The binder covered a surface of a Rhodospirillales thioesterase made up of an exposed strand edge, a neighbouring helix and the loops around them. It was an 85-residue minibinder that met this surface with its first helix, its first strand and nearby loops.

Target sequence: MSKNSSEERRKNYREFIKVPTRWMDNDVYGHVNNVVYYSYFDTAVNGYLMKNAGLDFRLSQSVGVVVETGCQFHSEVSFPDILDVGIRVRRLGNTSVTYEIGIFREGYDSPAATGYFVHVYVQHGKMIPVPIPDDARAVLKNLLISN

Starting binder sequence: QREKSPLALAAAEELRRRLFDRLASQGPPPLGAEVVFRAEPVEADDPDREAVAATVTVRADGEVRIYRGRVSWPKDATEPEFILN

A model of the two together, with the target as the first chain:
Amino acid sequence: MSKNSSEERRKNYREFIKVPTRWMDNDVYGHVNNVVYYSYFDTAVNGYLMKNAGLDFRLSQSVGVVVETGCQFHSEVSFPDILDVGIRVRRLGNTSVTYEIGIFREGYDSPAATGYFVHVYVQHGKMIPVPIPDDARAVLKNLLISN
Amino acid sequence: QREKSPLALAAAEELRRRLFDRLASQGPPPLGAEVVFRAEPVEADDPDREAVAATVTVRADGEVRIYRGRVSWPKDATEPEFILN
């Protein structure tokens, strides 16, 4: 994970998906559990692809599986926070894509959490790596960060 | 990127789920913590088997905690449902 990720701001991300927290997201310690943060990542990325690339994983012959992920936690999130989940793509390969994610509480320009994850696209049911579908690739190109 | 065994990818996905469930039982990580999951093929103890090992590493307050998982399966297996339960 890159240094100084707490210094990321909303302007550094390509798209935002609004994800409300749920009562059940809080653990017994009164805060959103780290496992739930990864569900916010999954919800934001997959929801964006379903909406913008028509990628319905229930009908698709391929699906992205997470092979690596990391997260830095900068401030706590809890119900009833509403999250703006910022996404961008750092690297777009033939069968793999690296996403960078910023979780922002509504009304804040500094992130509550920053992270990344790597999808490898696989043939559904067989887990064989396959090229990213053309429609998904086109949408992911719009999220690529430039140097 | 080189093609990986289909069962290695399925194993990595299941190990991610299991390790994060274990971490979740500990409550949220401290503020400023870094949490990283990685999975990779590893050498099995038996030449007729394949294996994947995975870690979740939590770095906080100058300390490191590591949660580890491992799974193996016969090399000639072709279906993902055999490997994780």

All structures described here were predicted, and every binding outcome was computed from them rather than measured.

In the starting model, binder Gly32, Ala33, Val35 and Phe37 formed backbone hydrogen bonds along the target strand at Phe73, Cys71 and Thr69. The binder helix laid Leu9 against target Met127 and Pro129, Arg16 against Val66, and Phe20 against Val35, Tyr38 and Thr69. Each variant was compared with its parent, the best design up to that point, and all mutations were in the binder.

L23I scored about the same as the parent. Leu23, in the binder helix, had rested against target Asn34, whereas isoleucine only grazed target Val35, and binder Pro28 lost its contact with target Tyr29. These contacts appeared to contribute little in this setting. The starting design remained the parent.

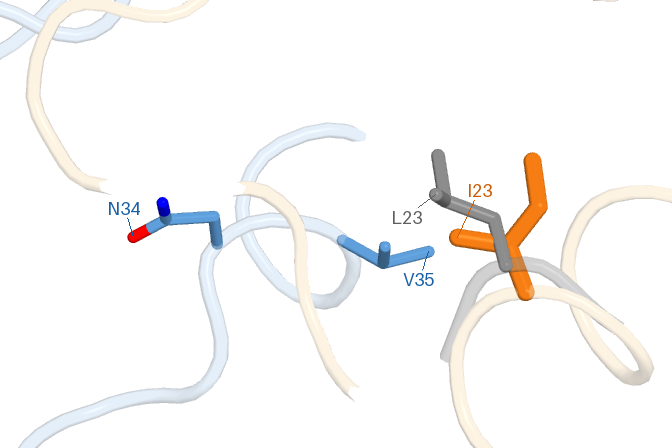
L23I beside target Asn34 and Val35, with the old side chain in gray, the new one in orange and target residues in blue. In every panel, a dashed line is a polar contact in that particular model; the discussion ignores those that don't recur across predictions.

P29T/L31Y left the expected affinity essentially unchanged. In the loop before the binder strand, Thr29 kept proline's packing against target Asn34 and Phe73 and added a hydrogen bond to Asn34. Tyr31 spread across target Phe73 to Glu76, where leucine had reached only Ser75 and Glu76. The extra contacts brought no net gain, perhaps because the new polar groups were equally well served by water, and neither mutation was kept.

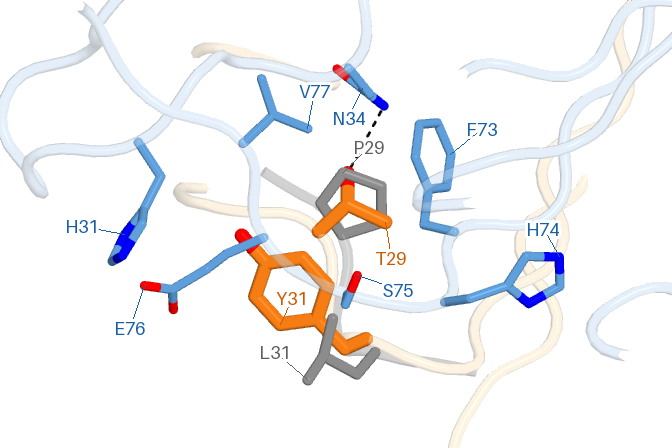
P29T/L31Y near target Asn34 and the stretch from Phe73 to Val77.

R16W/P29V scored above the parent. On the helix, Arg16 had lain against target Val66, while tryptophan packed against Tyr38. In the loop, Val29 touched target Asn34 and Phe73 more lightly than proline had, and binder Phe37 lost its packing on target Thr69. A broad aromatic ring plausibly suited this largely nonpolar patch better than a charged side chain, although the two mutations' effects could not be separated. Both were carried forward.

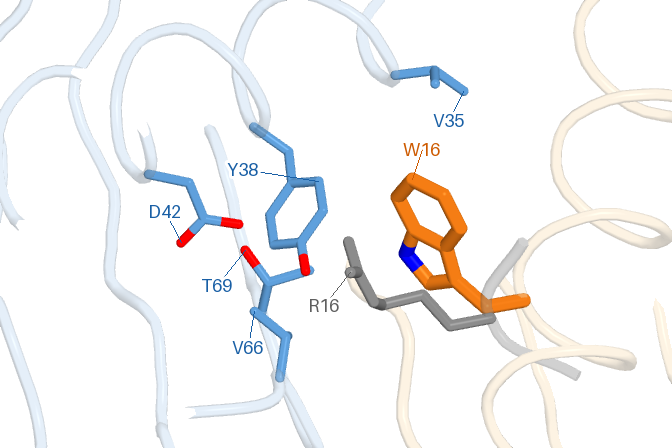
R16W among target Val35, Tyr38, Val66 and Thr69.

F20Y/L31P was expected to reduce affinity. Helix residue Tyr20 retained phenylalanine's contact with target Val35, hydrogen bonded to that residue's backbone and also reached Tyr38. Pro31 gave up leucine's packing against target Ser75 and Glu76, leaving only glancing contacts. Lost loop packing, proline's rigidity or the cost of burying a hydroxyl may have outweighed the new bond. The parent was retained.

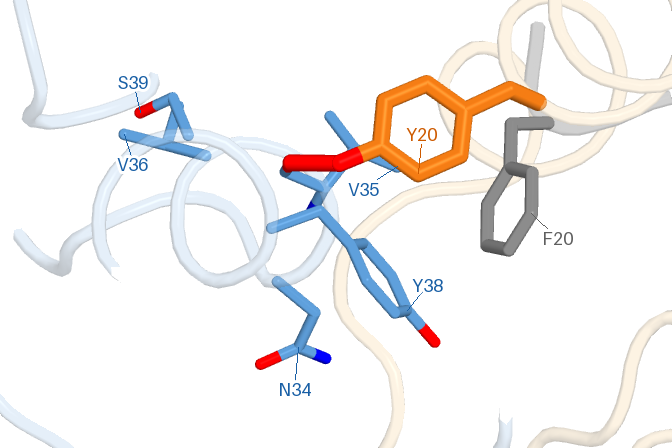
F20Y with target Asn34, Val35 and Tyr38.

L31V/R38E scored below the parent and was set aside. Val31 still lay against target Ser75 and Glu76 and added His74. On the binder strand, Arg38 had been in light contact with target Glu68, and glutamate now placed a second negative charge close to it. Repulsion was a likely explanation, though the loop mutation could also have contributed.

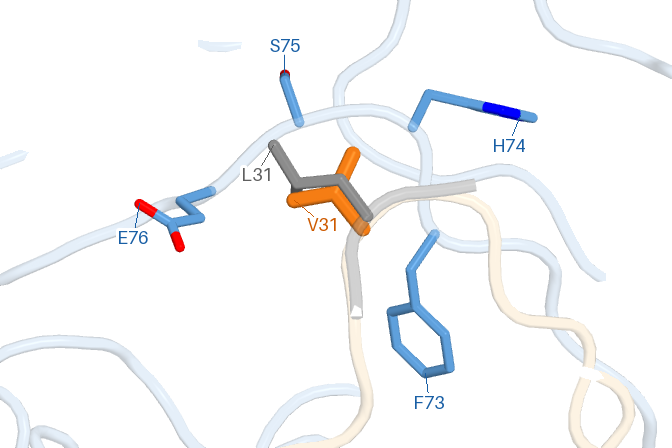
L31V against target His74, Ser75 and Glu76.

V35W/F37H scored far below the parent and was discarded. Binder Val35 and Phe37 had paired through their backbones with target Cys71 and Thr69, with Phe37 also contacting Val67 and Glu68. The variant could not be placed reliably on the target, so its contacts were unknown. A bulky indole or a more polar ring might have disturbed the close approach that strand pairing requires.

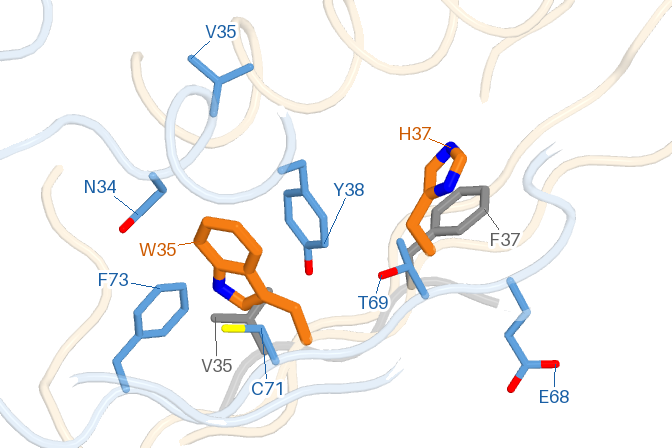
V35W/F37H with target Tyr38, Thr69, Cys71 and Phe73.

With L9F/A10I, predicted affinity held level. Helix position 9 moved from target Met127 and Pro129 to Val65, while Ile10 made no lasting contact where alanine had brushed Met127. The binder shifted, restoring Phe37 packing on target Thr69 and giving Ala39 a backbone hydrogen bond to target Val67. Gains and losses seemed to balance, and the parent stayed.

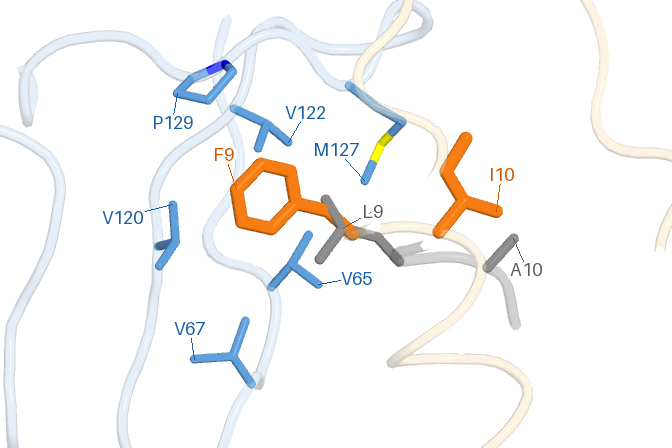
L9F/A10I near target Val65, Val67, Met127 and Pro129.

E13D/W16Y came out below the parent. Glu13 had just reached target Met127, and the shorter aspartate found no consistent partner. Tyr16 lay against target Val66 instead of tryptophan's Tyr38, and binder Pro6 lost target Met127, although Phe37 regained packing on target Thr69. The smaller ring may have covered the surface less well, but neither helix mutation was tested alone. Both were dropped.

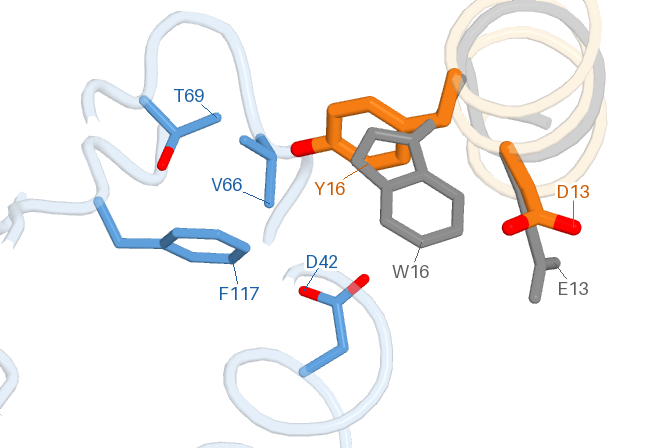
E13D/W16Y near target Asp42, Val66 and Thr69, with the old binder laid onto the new pose.

E3L made no appreciable difference to the score. Glu3, in the binder's N-terminal loop, had no stable contact, whereas leucine reached target Val67. A nonpolar contact made from a probably mobile terminus may have gained only as much as it cost to hold that segment still. The mutation was not kept.

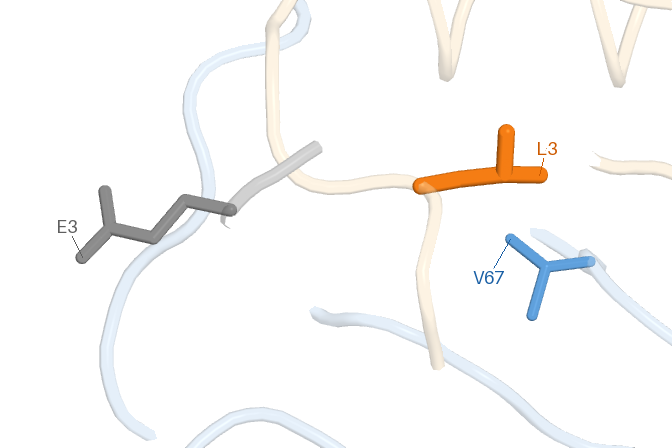
E3L beside target Val67, with the old binder superimposed on the new pose.

F37R scored on a par with the parent. Arginine preserved the strand's backbone bond to target Thr69, added another hydrogen bond to it, and packed against Tyr38 and Thr69 in place of Val67 and Glu68. The binder shifted, gaining hydrogen bonds to target His124 and Tyr38 but losing packing from its own Pro6 and Trp16. Position 37 thus appeared to tolerate a long charged side chain, and the parent was unchanged.

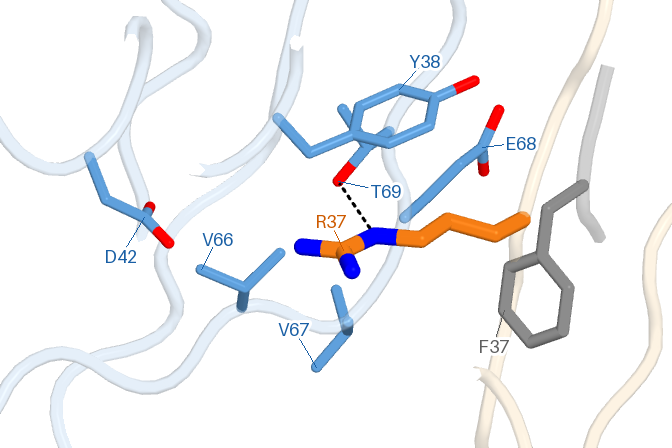
F37R with target Tyr38, Asp42 and Val66 through Thr69.

G27W/G32S was expected to reduce affinity sharply. Gly27, in the binder loop, had made no persistent contact, while Gly32 began the strand with a backbone bond to target Phe73. The prediction gave no trustworthy arrangement for the variant. Glycine permits backbone angles and tight spacing that other residues resist, so either replacement could have distorted the turn into the strand. Neither was retained.

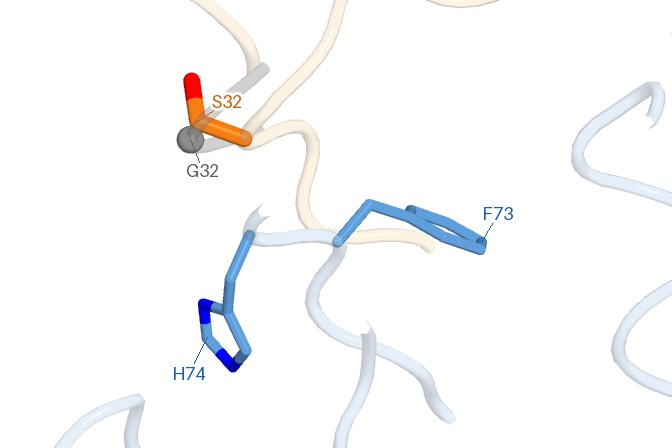
G32S next to target Phe73 and His74.

V29I/A39R was expected to enhance affinity and became the parent. Ala39 had only skimmed target Val67, whereas arginine packed against it, paired with its backbone and hydrogen bonded to the backbone of Val66. In the loop, Ile29 replaced valine's faint contacts with packing and a backbone hydrogen bond to target Asn34. The binder also shifted: Leu9 gained target Gly125, Ala12 met Met127, Trp16 moved from Tyr38 to Val66, and Pro6 left Met127 and Ile128. Firmer attachment at either end of the binder strand could have explained the gain.

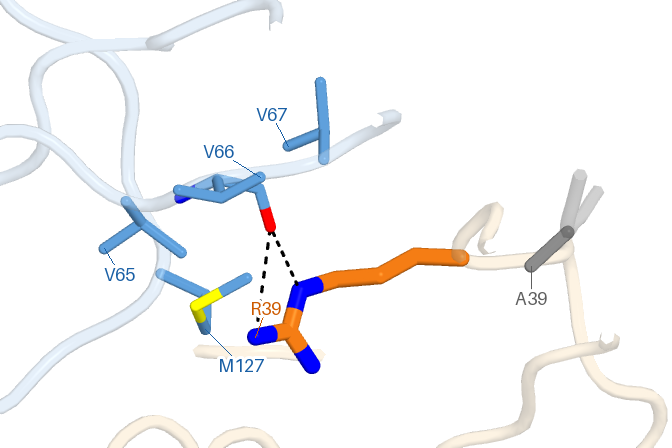
A39R alongside target Val65, Val66, Val67 and Met127.

I29V, a return to valine, scored above this parent and was carried forward. The backbone bond to target Asn34 survived, while the side chain's packing moved from Asn34 to Phe73, suggesting that the smaller residue fitted better in this pose. The design now differed from the earlier R16W/P29V parent only by A39R, which isolated the arginine as a benefit.

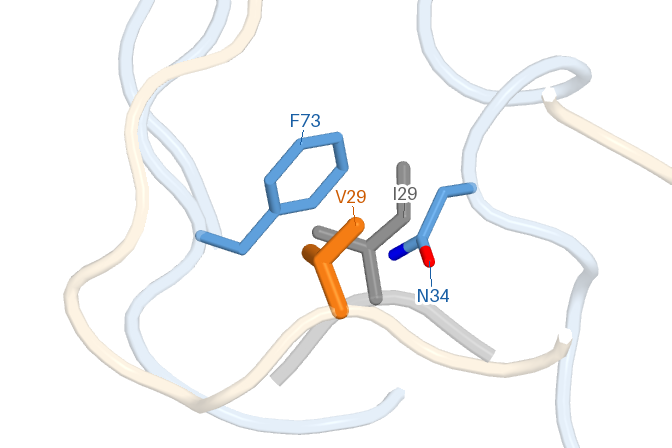
I29V with target Asn34 and Phe73.

W16M scored below the parent, so tryptophan stayed. Methionine contacted target Tyr38 where tryptophan had covered Val66. Farther along the helix, binder Leu23 and Ala24 came away from target Val35, and Ala24 lost its backbone bond to target Asn33. The large, rigid ring may therefore have helped to seat the whole helix.

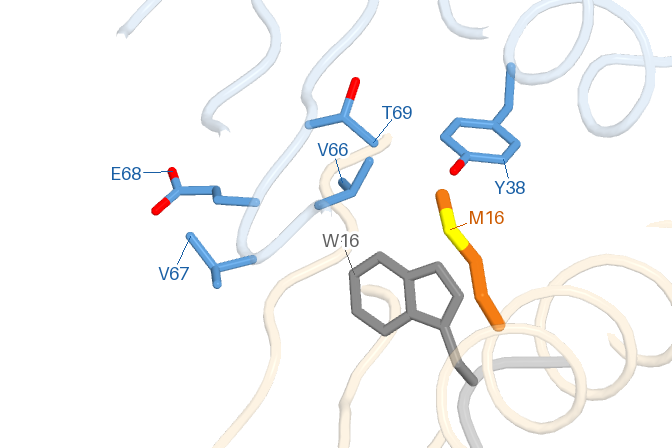
W16M among target Tyr38, Val66 and Thr69.

G32Q/V35H fell far below the parent and was rejected. Both strand positions kept their backbone bonds, to target Phe73 and Cys71. Like valine, His35 contacted target Phe73 and hydrogen bonded to Tyr38, and it also reached Asn34. Binder Ala24 and Val36 lost their packing on target Val35 and Gly70, but these modest changes did not explain so large a drop. Strain from replacing glycine and burial of a polar ring were both possible.

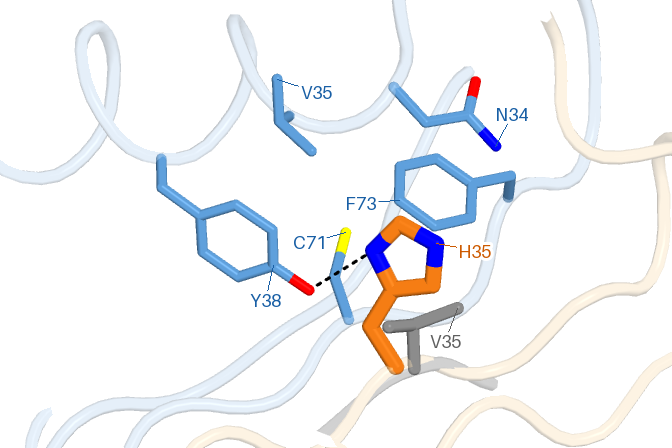
V35H near target Asn34, Tyr38, Cys71 and Phe73.

For L9R, the prediction was a large reduction in affinity. Leucine had packed against target Gly125 and Met127, while arginine made no sustained contact. At the helix's other end, Leu23 and Ala24 lost target Val35, and the bond to target Asn33 disappeared. New contacts from Trp16 to target Tyr38 and Thr69 did not compensate. Leu9 appeared to act as a nonpolar anchor and was kept.

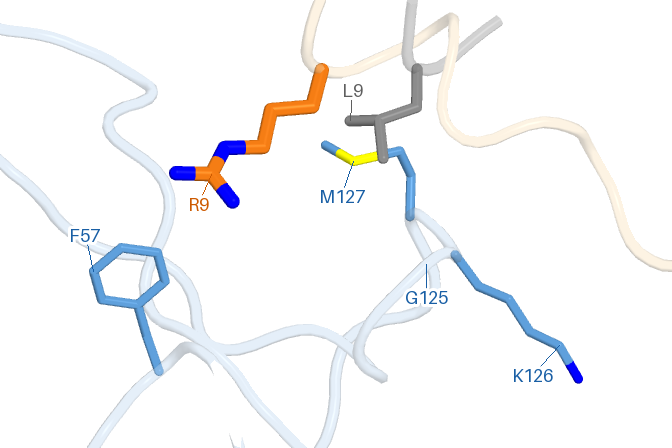
L9R beside target Gly125, Lys126 and Met127.

E3V/L9W scored below the parent. Position 3 merely exchanged a slight contact with target Ile128 for one with Met127. Trp9 kept target Gly125 and reached Val63 and His124, but lacked leucine's packing on Met127. The indole may have been too large for leucine's site, although a contribution from E3V was not excluded. The variant was not pursued.

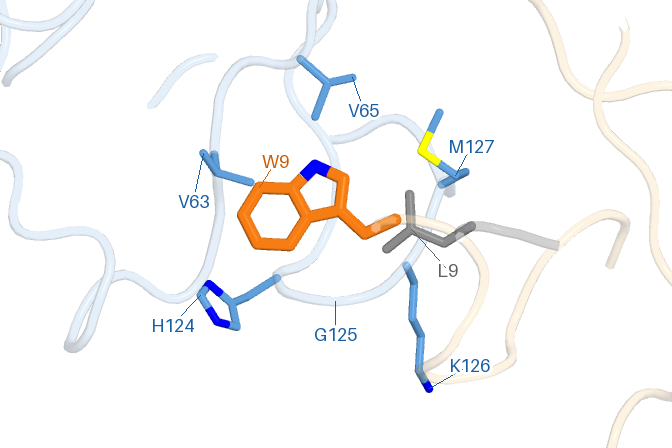
L9W with target Val63, His124, Gly125 and Met127.

A24V was expected to reduce affinity substantially. Valine still touched target Val35, but alanine's backbone hydrogen bond to target Asn33 was gone. Binder Val29 also lost its bond to target Asn34, and Val36 its packing on Gly70. The branched side chain probably held this end of the helix too far from the target, disturbing the loop that followed. Alanine was retained.

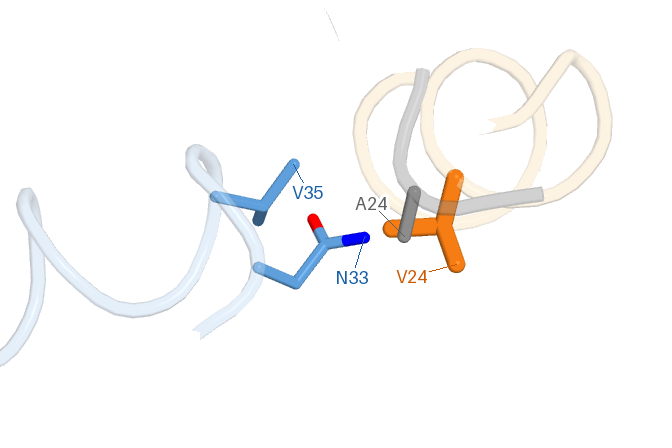
A24V against target Asn33 and Val35.

G32L/R39V scored far below the parent and was not adopted. Backbone pairing with target Phe73 and Val67 persisted, and Val39 still packed against Val67, but arginine's hydrogen bond to the Val66 backbone was lost. The binder helix also lost contacts with target Gly125, Val35 and Asn33. Removing arginine's reach and replacing the glycine were both plausible causes.

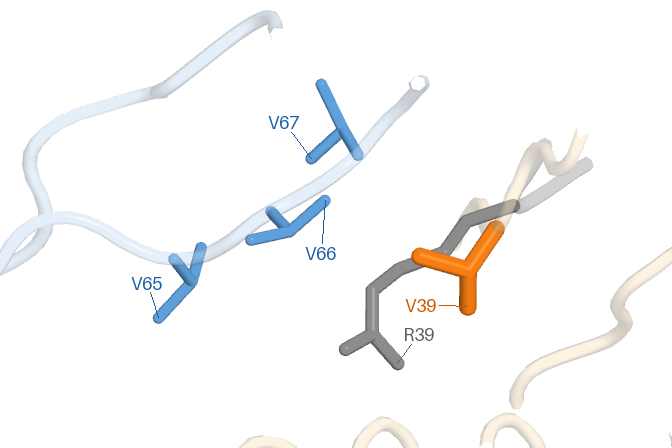
R39V alongside target Val65, Val66 and Val67.

The best design overall carried R16W/P29V/A39R. It scored far above the starting binder, and its interface was predicted with confidence.

Final binder sequence: QREKSPLALAAAEELWRRLFDRLASQGPVPLGAEVVFRREPVEADDPDREAVAATVTVRADGEVRIYRGRVSWPKDATEPEFILN

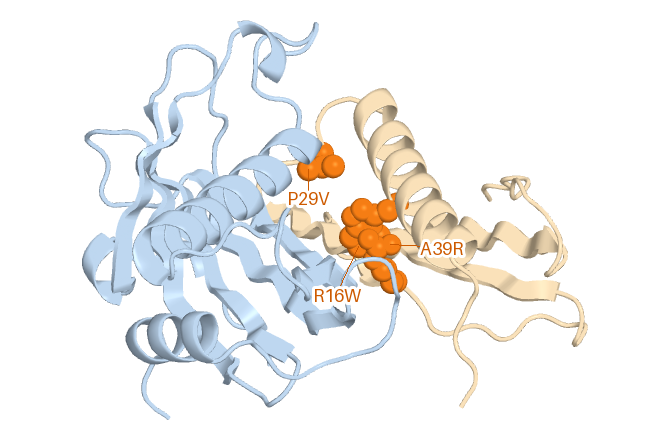
The final complex, with the target in pale blue, the binder in pale orange and side chains that differ from the start as orange spheres.

The predictions favored a binder that paired a strand with the target edge from Val67 to Phe73, using the backbones of Gly32, Ala33, Val35, Phe37 and Arg39. Arginine suited position 39, where it both packed and reached the target backbone, while position 37 accepted phenylalanine or arginine. The preferred helix had a medium-sized nonpolar Leu9 against target Met127, a large aromatic Trp16 over Val66, Phe20 against Val35 and Tyr38, and a small Ala24 close to Asn33. In the connecting loop, valine was favored over isoleucine at position 29.

The clearest mutations to avoid were arginine at binder position 9, methionine at 16 and valine at 24. Paired mutations also argued, less directly, against replacing Gly32, putting large rings at binder position 35 or placing an acid opposite target Glu68. Extra contacts at the N-terminus or from P29T/L31Y brought no predicted gain; the favored design kept the strand paired and both ends of the helix seated.